The target was a phospholipase A2 domain-containing protein from Bacteriovoracales.

Target sequence: MKKLSLFTLFFLVTMQNAFANDLLNTYCKELGGEVRKTYQCPKSRLKLSFGFCVFENDQGIEQFFDGCTGPDGGHTALFYPHCIKHDLCYHHEPISNGLKQKDCDQEFRDGLLRSCRQAKSEKKCRAWAKTMYRAVRMFGVLAFNCANYEASY

Starting minibinder: MKFESVDELMDFGMKRFEKLSKDKDDPDFADLFDDEEGFKVFMDFLKEVKKAFDSGNFPKFNFSFFGVFFN

Here is the predicted structure of the unmutated complex.
């Protein structure tokens, strides 16, 4: 039992990382975009060393997202469209829409909770959705709208 | 801002938690312990973040969480 649990955890972590990378590639291809390895915020100069998708939206405006990353209780496929929307909200507020970080985060929470109706355990999914919300409320200020002049909180 | 360790990032998060818990315009954040499952899931989340940093298996969060480590 102990040895099996260690090997099982290692394989599960590895498979989750590969699955999230597949989703980024899939969504990016459908949008006609290109996956890049790094992104540097133009004003704050924060460098993000994750894969991200650069694409053109329906209005011909270049946009980008990196999707869902991190612990989500195995709900990555359900959450991914909402992670994309959340990333887009963060990157284009206040340039595009005058939204605040909290507006992006609350819409994220609401979308995650709605997607949980399709989960095997709605109760567990909702607990993870609330956790993801609290996480972005706590830490999202560090990368909200890369136009922040420094990574201050 | 530059963090020297994951523990400093977690301290920043806990200070944010205290501030946000007092925000009357975000009551859903303050209700962290609305049930036992919610508390357990949040503690599991924090453990996974620390484990990923300690093992070098840096998780891809929504990129907002870890941008400061690369400054």
């Amino acid at each position: 039992m102990k040895k099996l649990s260690l090997f099982t955890l290692f394989f599960l972590v590895t498979m989750q990382n590969a699955f999230a990378n597949d989703l980024l590639n899939t969504y990016c291809k459908e949008l006609g975009g290109e996956v890049r390895k790094t992104y540097q915020c133009p004003k704050s100069r924060l460098k993000l060393s994750f894969g991200f998708c650069v694409f053109e939206n329906d209005q011909g405006i270049e946009q980008f997202f990196d999707g869902c990353t991190g612990p989500d209780g195995g709900h990555t496929a359900l959450f991914y469209p909402h992670c994309i929307k959340h990333d887009l909200c963060y990157h284009h507020e206040p340039i595009s829409n005058g939204l605040k970080q909290k507006d992006c985060d609350q819409e994220f929470r609401d979308g995650l909770l709605r997607s949980c109706r399709q989960a095997k355990s709605e109760k567990k999914c909702r607990a993870w959705a609330k956790t993801m919300y609290r996480a972005v409320r706590m830490f999202g200020v560090l990368a909200f709208n890369c136009a922040n002049y420094e990574a201050s909180y | 801002m530059k963090f020297e360790s994951v523990d400093e990032l977690m301290d920043f998060g806990m200070k944010r938690f205290e501030k946000l818990s007092k925000d009357k315009d975000d009551p859903d954040f303050a209700d962290l312990f609305d049930d036992e499952e919610g508390f357990k899931v949040f503690m599991d989340f924090l453990k996974e973040v620390k484990k990923a940093f300690d093992s070098g298996n840096f998780p891809k969060f929504n990129f907002s969480f870890f941008g400061v480590f690369f400054n």

Every structure and binding outcome here came from a prediction of the interface, not from measurement.

The first candidate made two swaps in the binder, F45Y and F65I, and computed binding stayed about level. On helix 3, tyrosine kept the phenylalanine's contacts with target P71, W128, T131 and A135 and also reached G70. Loop residue 65 stayed against target V136 but traded A135 for F139, and the binder shifted. Both swaps preserved a largely nonpolar side chain, which may be why they were tolerated. The starting design remained the parent sequence.

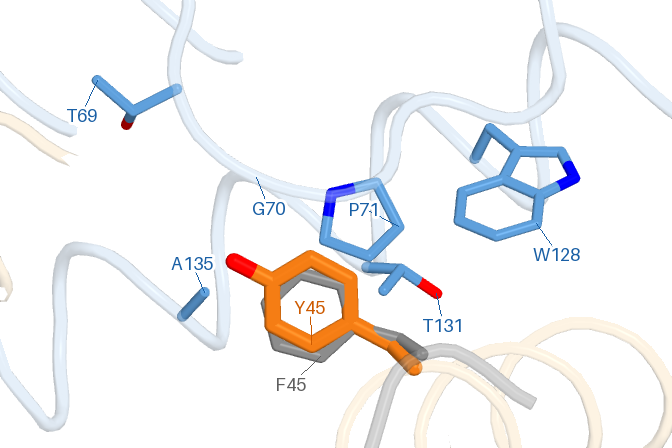
F45Y beside target G70, P71, W128, T131 and A135, with the old side chain in gray, the new one in orange and target residues in blue. The close-ups each come from a single predicted structure, whose polar contacts are dashed; some don't hold up in repeat predictions, and the text doesn't count them.

The next candidate, F63S, left predicted affinity essentially unchanged. In the binder's C-terminal loop, F63 had rested against target L48, D66, H91 and A143, whereas serine only grazed F50, D66 and T69. Either the ring contributed little, or new contacts elsewhere compensated, including a salt bridge from binder D35 to target K130. The swap was not kept.

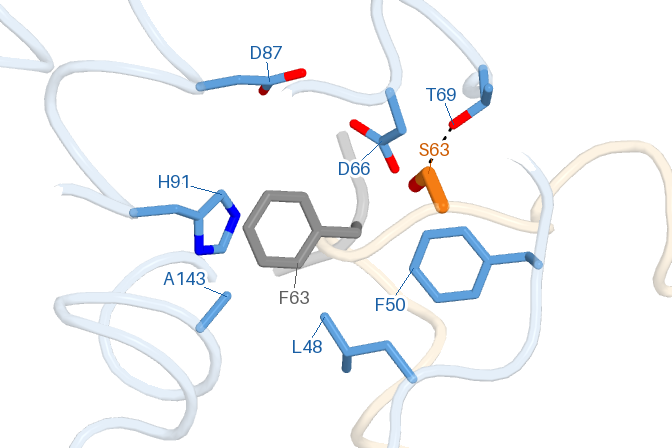
F63S among target L48, F50, D66, T69, H91 and A143.

Together, R16H and F17E on helix 1 were predicted to weaken binding. R16 had hydrogen-bonded to the backbone of target R137 and M138, and the shorter histidine kept only the M138 bond. E17 still touched M138, as F17 had, and gained a salt bridge to target R134 as the binder moved. That charge pair apparently did not repay the lost hydrogen bond and aromatic surface, though neither swap was tested alone.

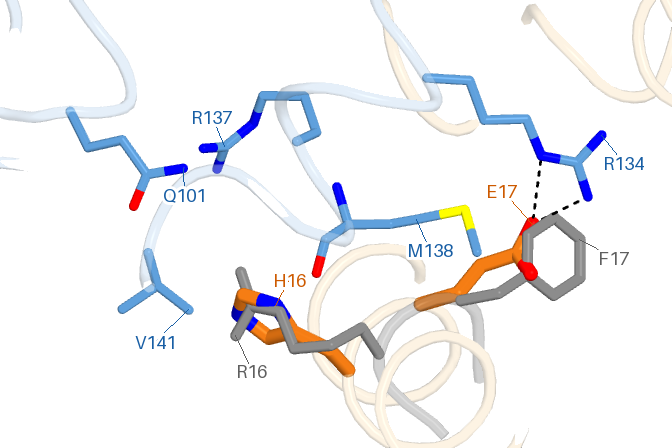
R16H and F17E with target R134, R137, M138 and V141.

With D26E, in the loop after helix 1, predicted affinity rose. Glutamate made the same hydrogen bond to target Y133 and salt bridge to R137 as aspartate had, while packing against Y133 dropped away. The binder shifted, and its D23 lost a salt bridge to target K102. The extra methylene may have allowed better geometry, but the contacts alone did not explain the gain. This became the parent sequence.

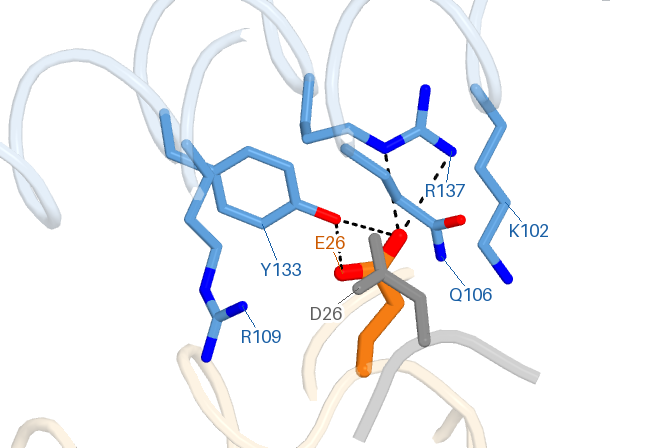
D26E with target K102, R109, Y133 and R137.

V49L plus N62G was predicted to stabilize the complex. On helix 3, V49 had lacked a consistent partner, and the longer leucine reached target F139. In the loop, N62 had only brushed the target, while glycine formed a main-chain hydrogen bond with its G67. The binder resettled, bringing its P59 and K60 onto the target too. Added hydrophobic contact and glycine's backbone freedom could each have helped, and both swaps were carried forward.

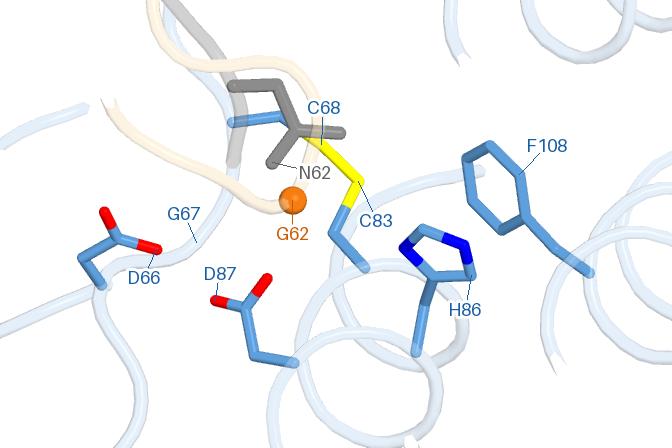
N62G near target D66, G67, C68, H86 and D87.

Computed binding went down sharply with E26W. In the parent sequence, E26 bridged target K102 and R137 and hydrogen-bonded to Y133. A bulky, neutral indole cannot make those salt bridges, which was a likely cause. The candidate could not be placed reliably on the target, however, so the tryptophan's contacts were unknown.

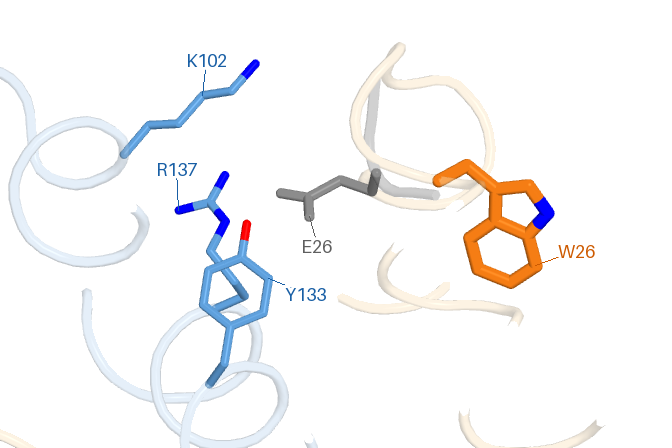
E26W with target K102, Y133 and R137.

A candidate combining F12L, L32F, K60H and F63E was predicted to destabilize the complex severely. Binder K60 had made backbone hydrogen bonds with target T69 and G70, but histidine held no lasting contact. F63, by then against target Y90, V136 and F139, gave way to a glutamate lying against F50. L12 kept target L142 but lost V141, and residue 32 stayed on target R134. Disruption of the binder's C-terminal loop was a plausible cause, although no single swap could be blamed.

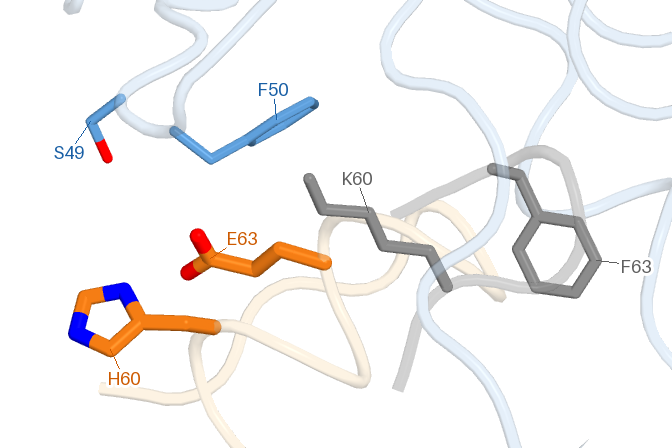
F63E and K60H near target S49 and F50, with the old binder superimposed on the new pose.

Predicted affinity fell steeply with M43K, P59S, F63Y and S64D. Binder residue 43 had no regular partner in either form. S59 gave up the proline's contacts with target G70 and P71, and Y63 lay against target D66 instead of Y90, V136 and F139. Residue 64, previously peripheral, now touched target T69 and put a negative charge near D87. Charge repulsion and the loss of proline's rigidity may both have unsettled the loop.

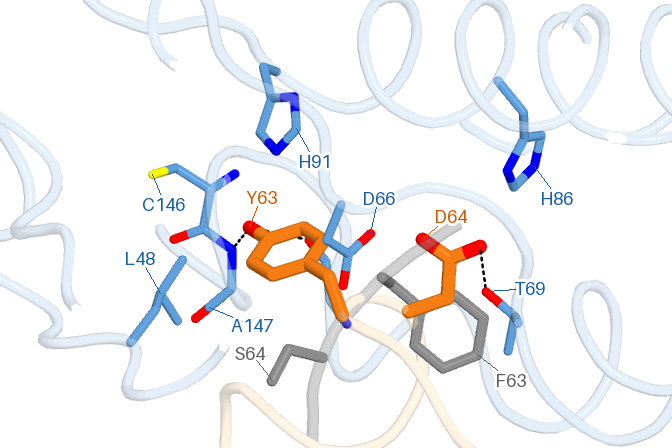
F63Y and S64D among target L48, D66, T69, H86 and A143.

The combination of D28E, G38E, D44E and F63S was predicted to strengthen binding. On helix 2, E28 preserved the aspartate's contacts, including a salt bridge to target R109. On helix 3, G38 had hardly met the target, whereas E38 paired with its K130 and R134, and E44 newly reached target W128. S63 sat against target D87 and Y90, with backbone hydrogen bonds to H86 and D87.

An acid facing two basic residues was an appealing explanation, especially as F63S alone had made little difference earlier. That comparison had used a different loop sequence, though, so the credit could not be divided. All four swaps entered the parent sequence.

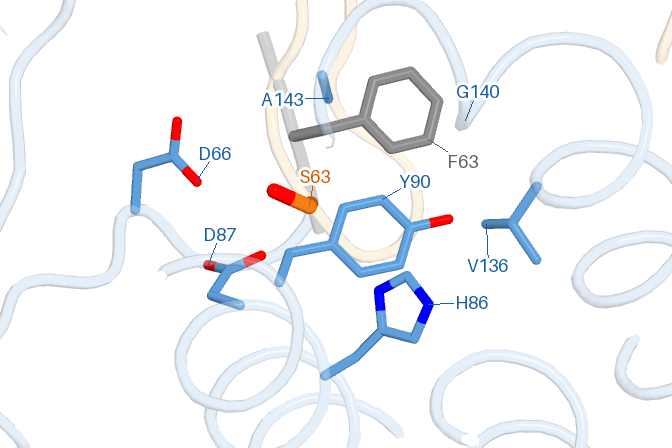
F63S with target H86, D87, Y90 and V136.

F66A made no appreciable difference to computed binding. This binder loop residue had leaned on target F50, and alanine touched L48 instead. Two backbone hydrogen bonds elsewhere disappeared without evident cost. The ring therefore seemed dispensable, but the parent sequence retained F66.

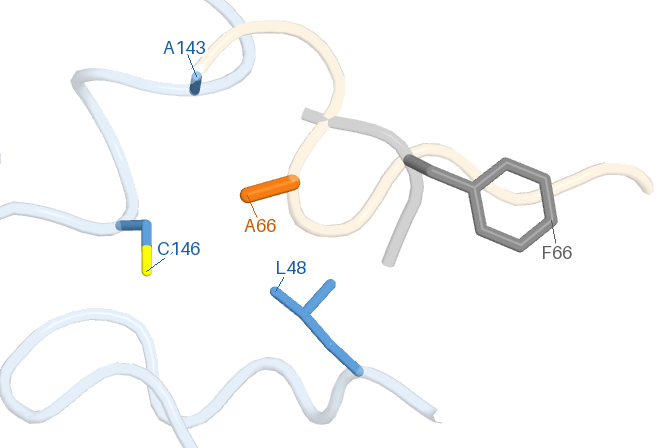
F66A near target L48, A143 and C146, with the old binder overlaid on the new pose.

F29M, on helix 2, was predicted to weaken binding greatly. The phenylalanine had lain against target R134, R137 and M138, where arginine's long side chain offers a packing surface as well as a charge. Flexible methionine may have been a poor substitute for a flat, rigid ring, but no dependable model of the complex emerged to confirm this.

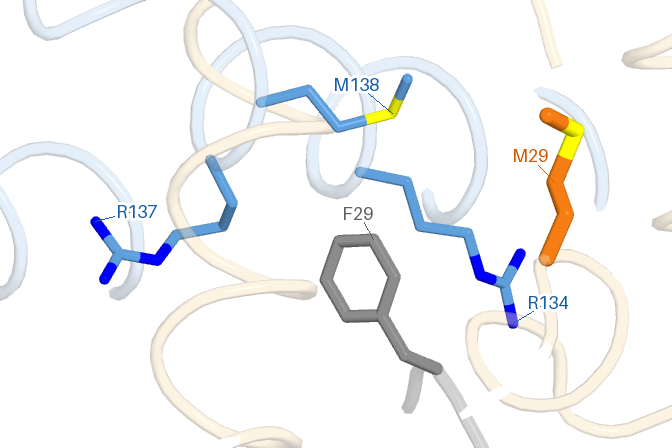
F29M beside target R134, R137 and M138, with the candidate superimposed on the earlier design's pose.

With E38Q and F42E on helix 3, computed binding went far down. Q38 hydrogen-bonded to target A127 and T131 but lacked the salt bridges to K130 and R134. E42 picked up a bridge to R134 while giving up the phenylalanine's contact with target M138. The binder shifted, and its L49 and P59 lost their packing. As in the F17E candidate, a new salt bridge seemed insufficient to offset the accompanying losses.

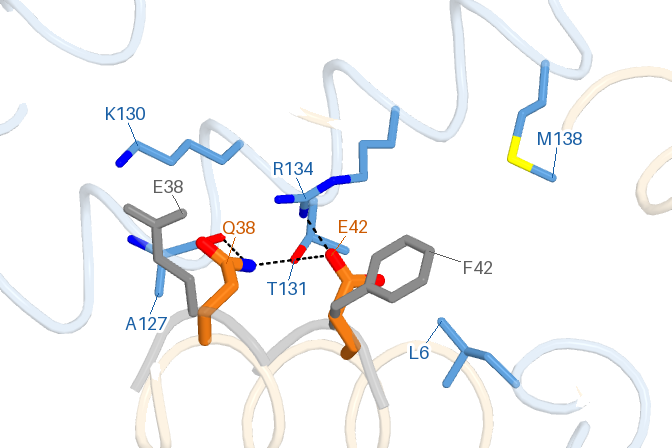
E38Q and F42E with target A127, K130, T131, R134 and M138.

F29W was predicted to destabilize the complex markedly. Tryptophan still met target R134 and R137 but no longer M138, and binder L20 lost its contact with M138 too. Taken with F29M, this suggested that the site needed phenylalanine's particular size and shape, and that being hydrophobic or aromatic was not enough.

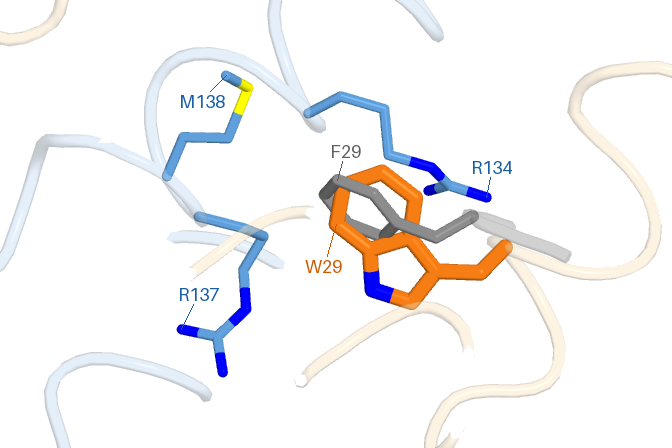
F29W beside target R134, R137 and M138.

Predicted affinity held roughly steady with E38D and K60S. The shorter acid kept the salt bridge to target K130 but lost the one to R134. Serine shed the lysine's packing, yet preserved its backbone hydrogen bonds to target T69 and G70 and added a bond to G67. Binder position 60 thus seemed to work mainly through its backbone, consistent with those bonds vanishing in the K60H candidate. Neither swap was adopted.

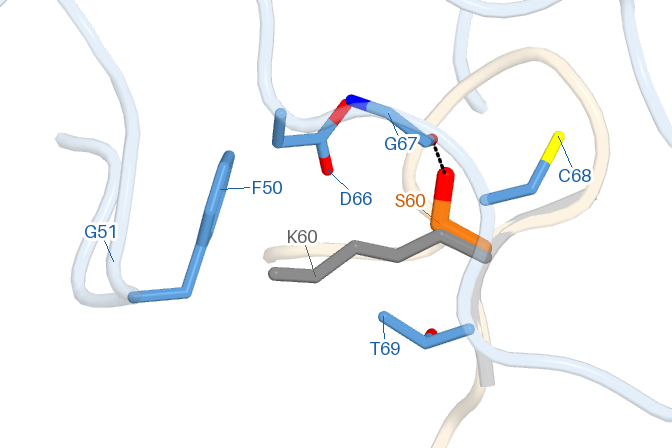
K60S alongside target F50, D66, G67, C68 and T69.

Pairing F12L with E38K sent predicted affinity down a long way. On helix 1, leucine again kept target L142 and lost V141. Lysine replaced the two salt bridges of E38 with a positive charge close to target K130. Repulsion was a natural suspect, but F12L had also appeared in an earlier steep decline and could have shared responsibility.

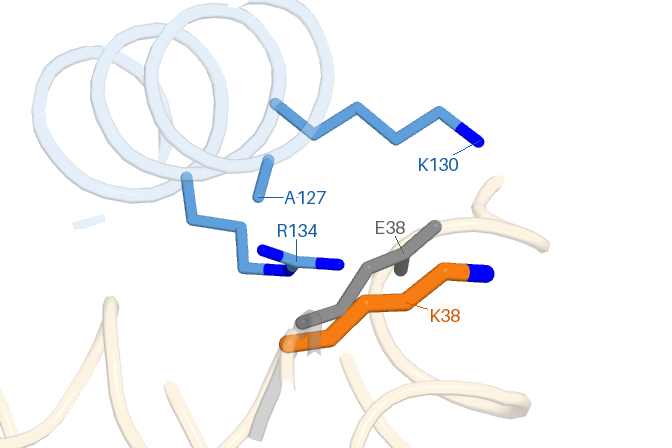
E38K with target A127, K130 and R134.

F3Y with G13S was predicted to weaken binding substantially. Near the binder's N-terminus, F3 had packed against target L142, which tyrosine scarcely touched. On helix 1, G13 had only skimmed target M138 and F139, while serine pressed against F139. Each swap brought a hydroxyl toward a nonpolar surface, and serine may also have crowded a close approach, but their effects were not separable.

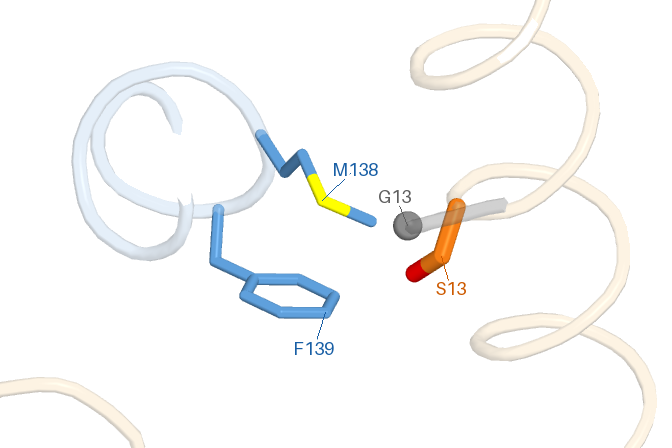
G13S next to target M138 and F139.

For E26K with F45W, computed binding dropped heavily. K26 found no stable partner where glutamate had engaged target K102, R137 and Y133. W45 kept most of the phenylalanine's contacts, exchanging target M132 for F139. The binder moved, and its R16 and L20 lost contacts with target R137. Losing the acid probably mattered, given E26W, although the larger ring at 45 could have contributed.

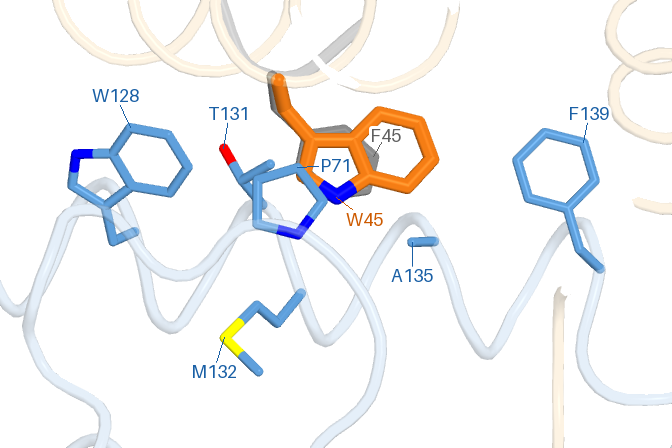
F45W among target P71, W128, T131, M132, A135 and F139.

The best design overall carried D26E, D28E, G38E, D44E, V49L, N62G and F63S. Its predicted binding was far stronger than that of the starting design, and its interface was modelled with confidence.

Final sequence: MKFESVDELMDFGMKRFEKLSKDKDEPEFADLFDDEEEFKVFMEFLKELKKAFDSGNFPKFGSSFFGVFFN

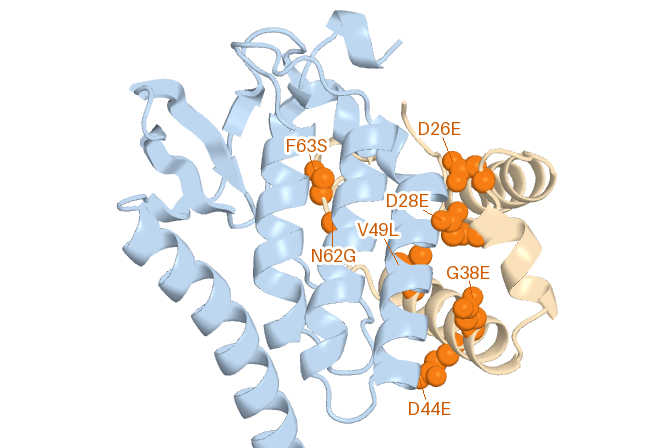
The whole final complex, with the target in pale blue, the binder in pale orange and side chains that differ from the start as orange spheres.

Overall, the predictions favored a hydrophobic binder face bordered by acids. Binder F3, L9, F12, F17, L20, F29, F42 and L49 covered the target's M138, F139, V141 and L142, while binder V41 and F45 sat on target W128 and T131. The clearest shape preference was for phenylalanine at 29. Among the acids, glutamate at 26, facing target K102, Y133 and R137, had the most direct support. Glutamate at 28 near target R109 and either acid at 38 near target K130 fitted the same pattern, though they were tested only in combinations.

In the binder's C-terminal loop, the predictions favored backbone hydrogen bonds to target T69, G70, H86 and D87, achieved with proline at 59, lysine at 60, glycine at 62 and serine at 63. Serine was also tolerated at 60, and the rings at 63 and 66 appeared optional. The predictions disfavored tryptophan at 26 and methionine or tryptophan at 29. With less certainty, since these swaps came in groups, they also argued against lysine at 26 or 38, acids replacing F17 or F42, leucine at 12, hydroxyls at 3 and 13, and acids at 63 or 64.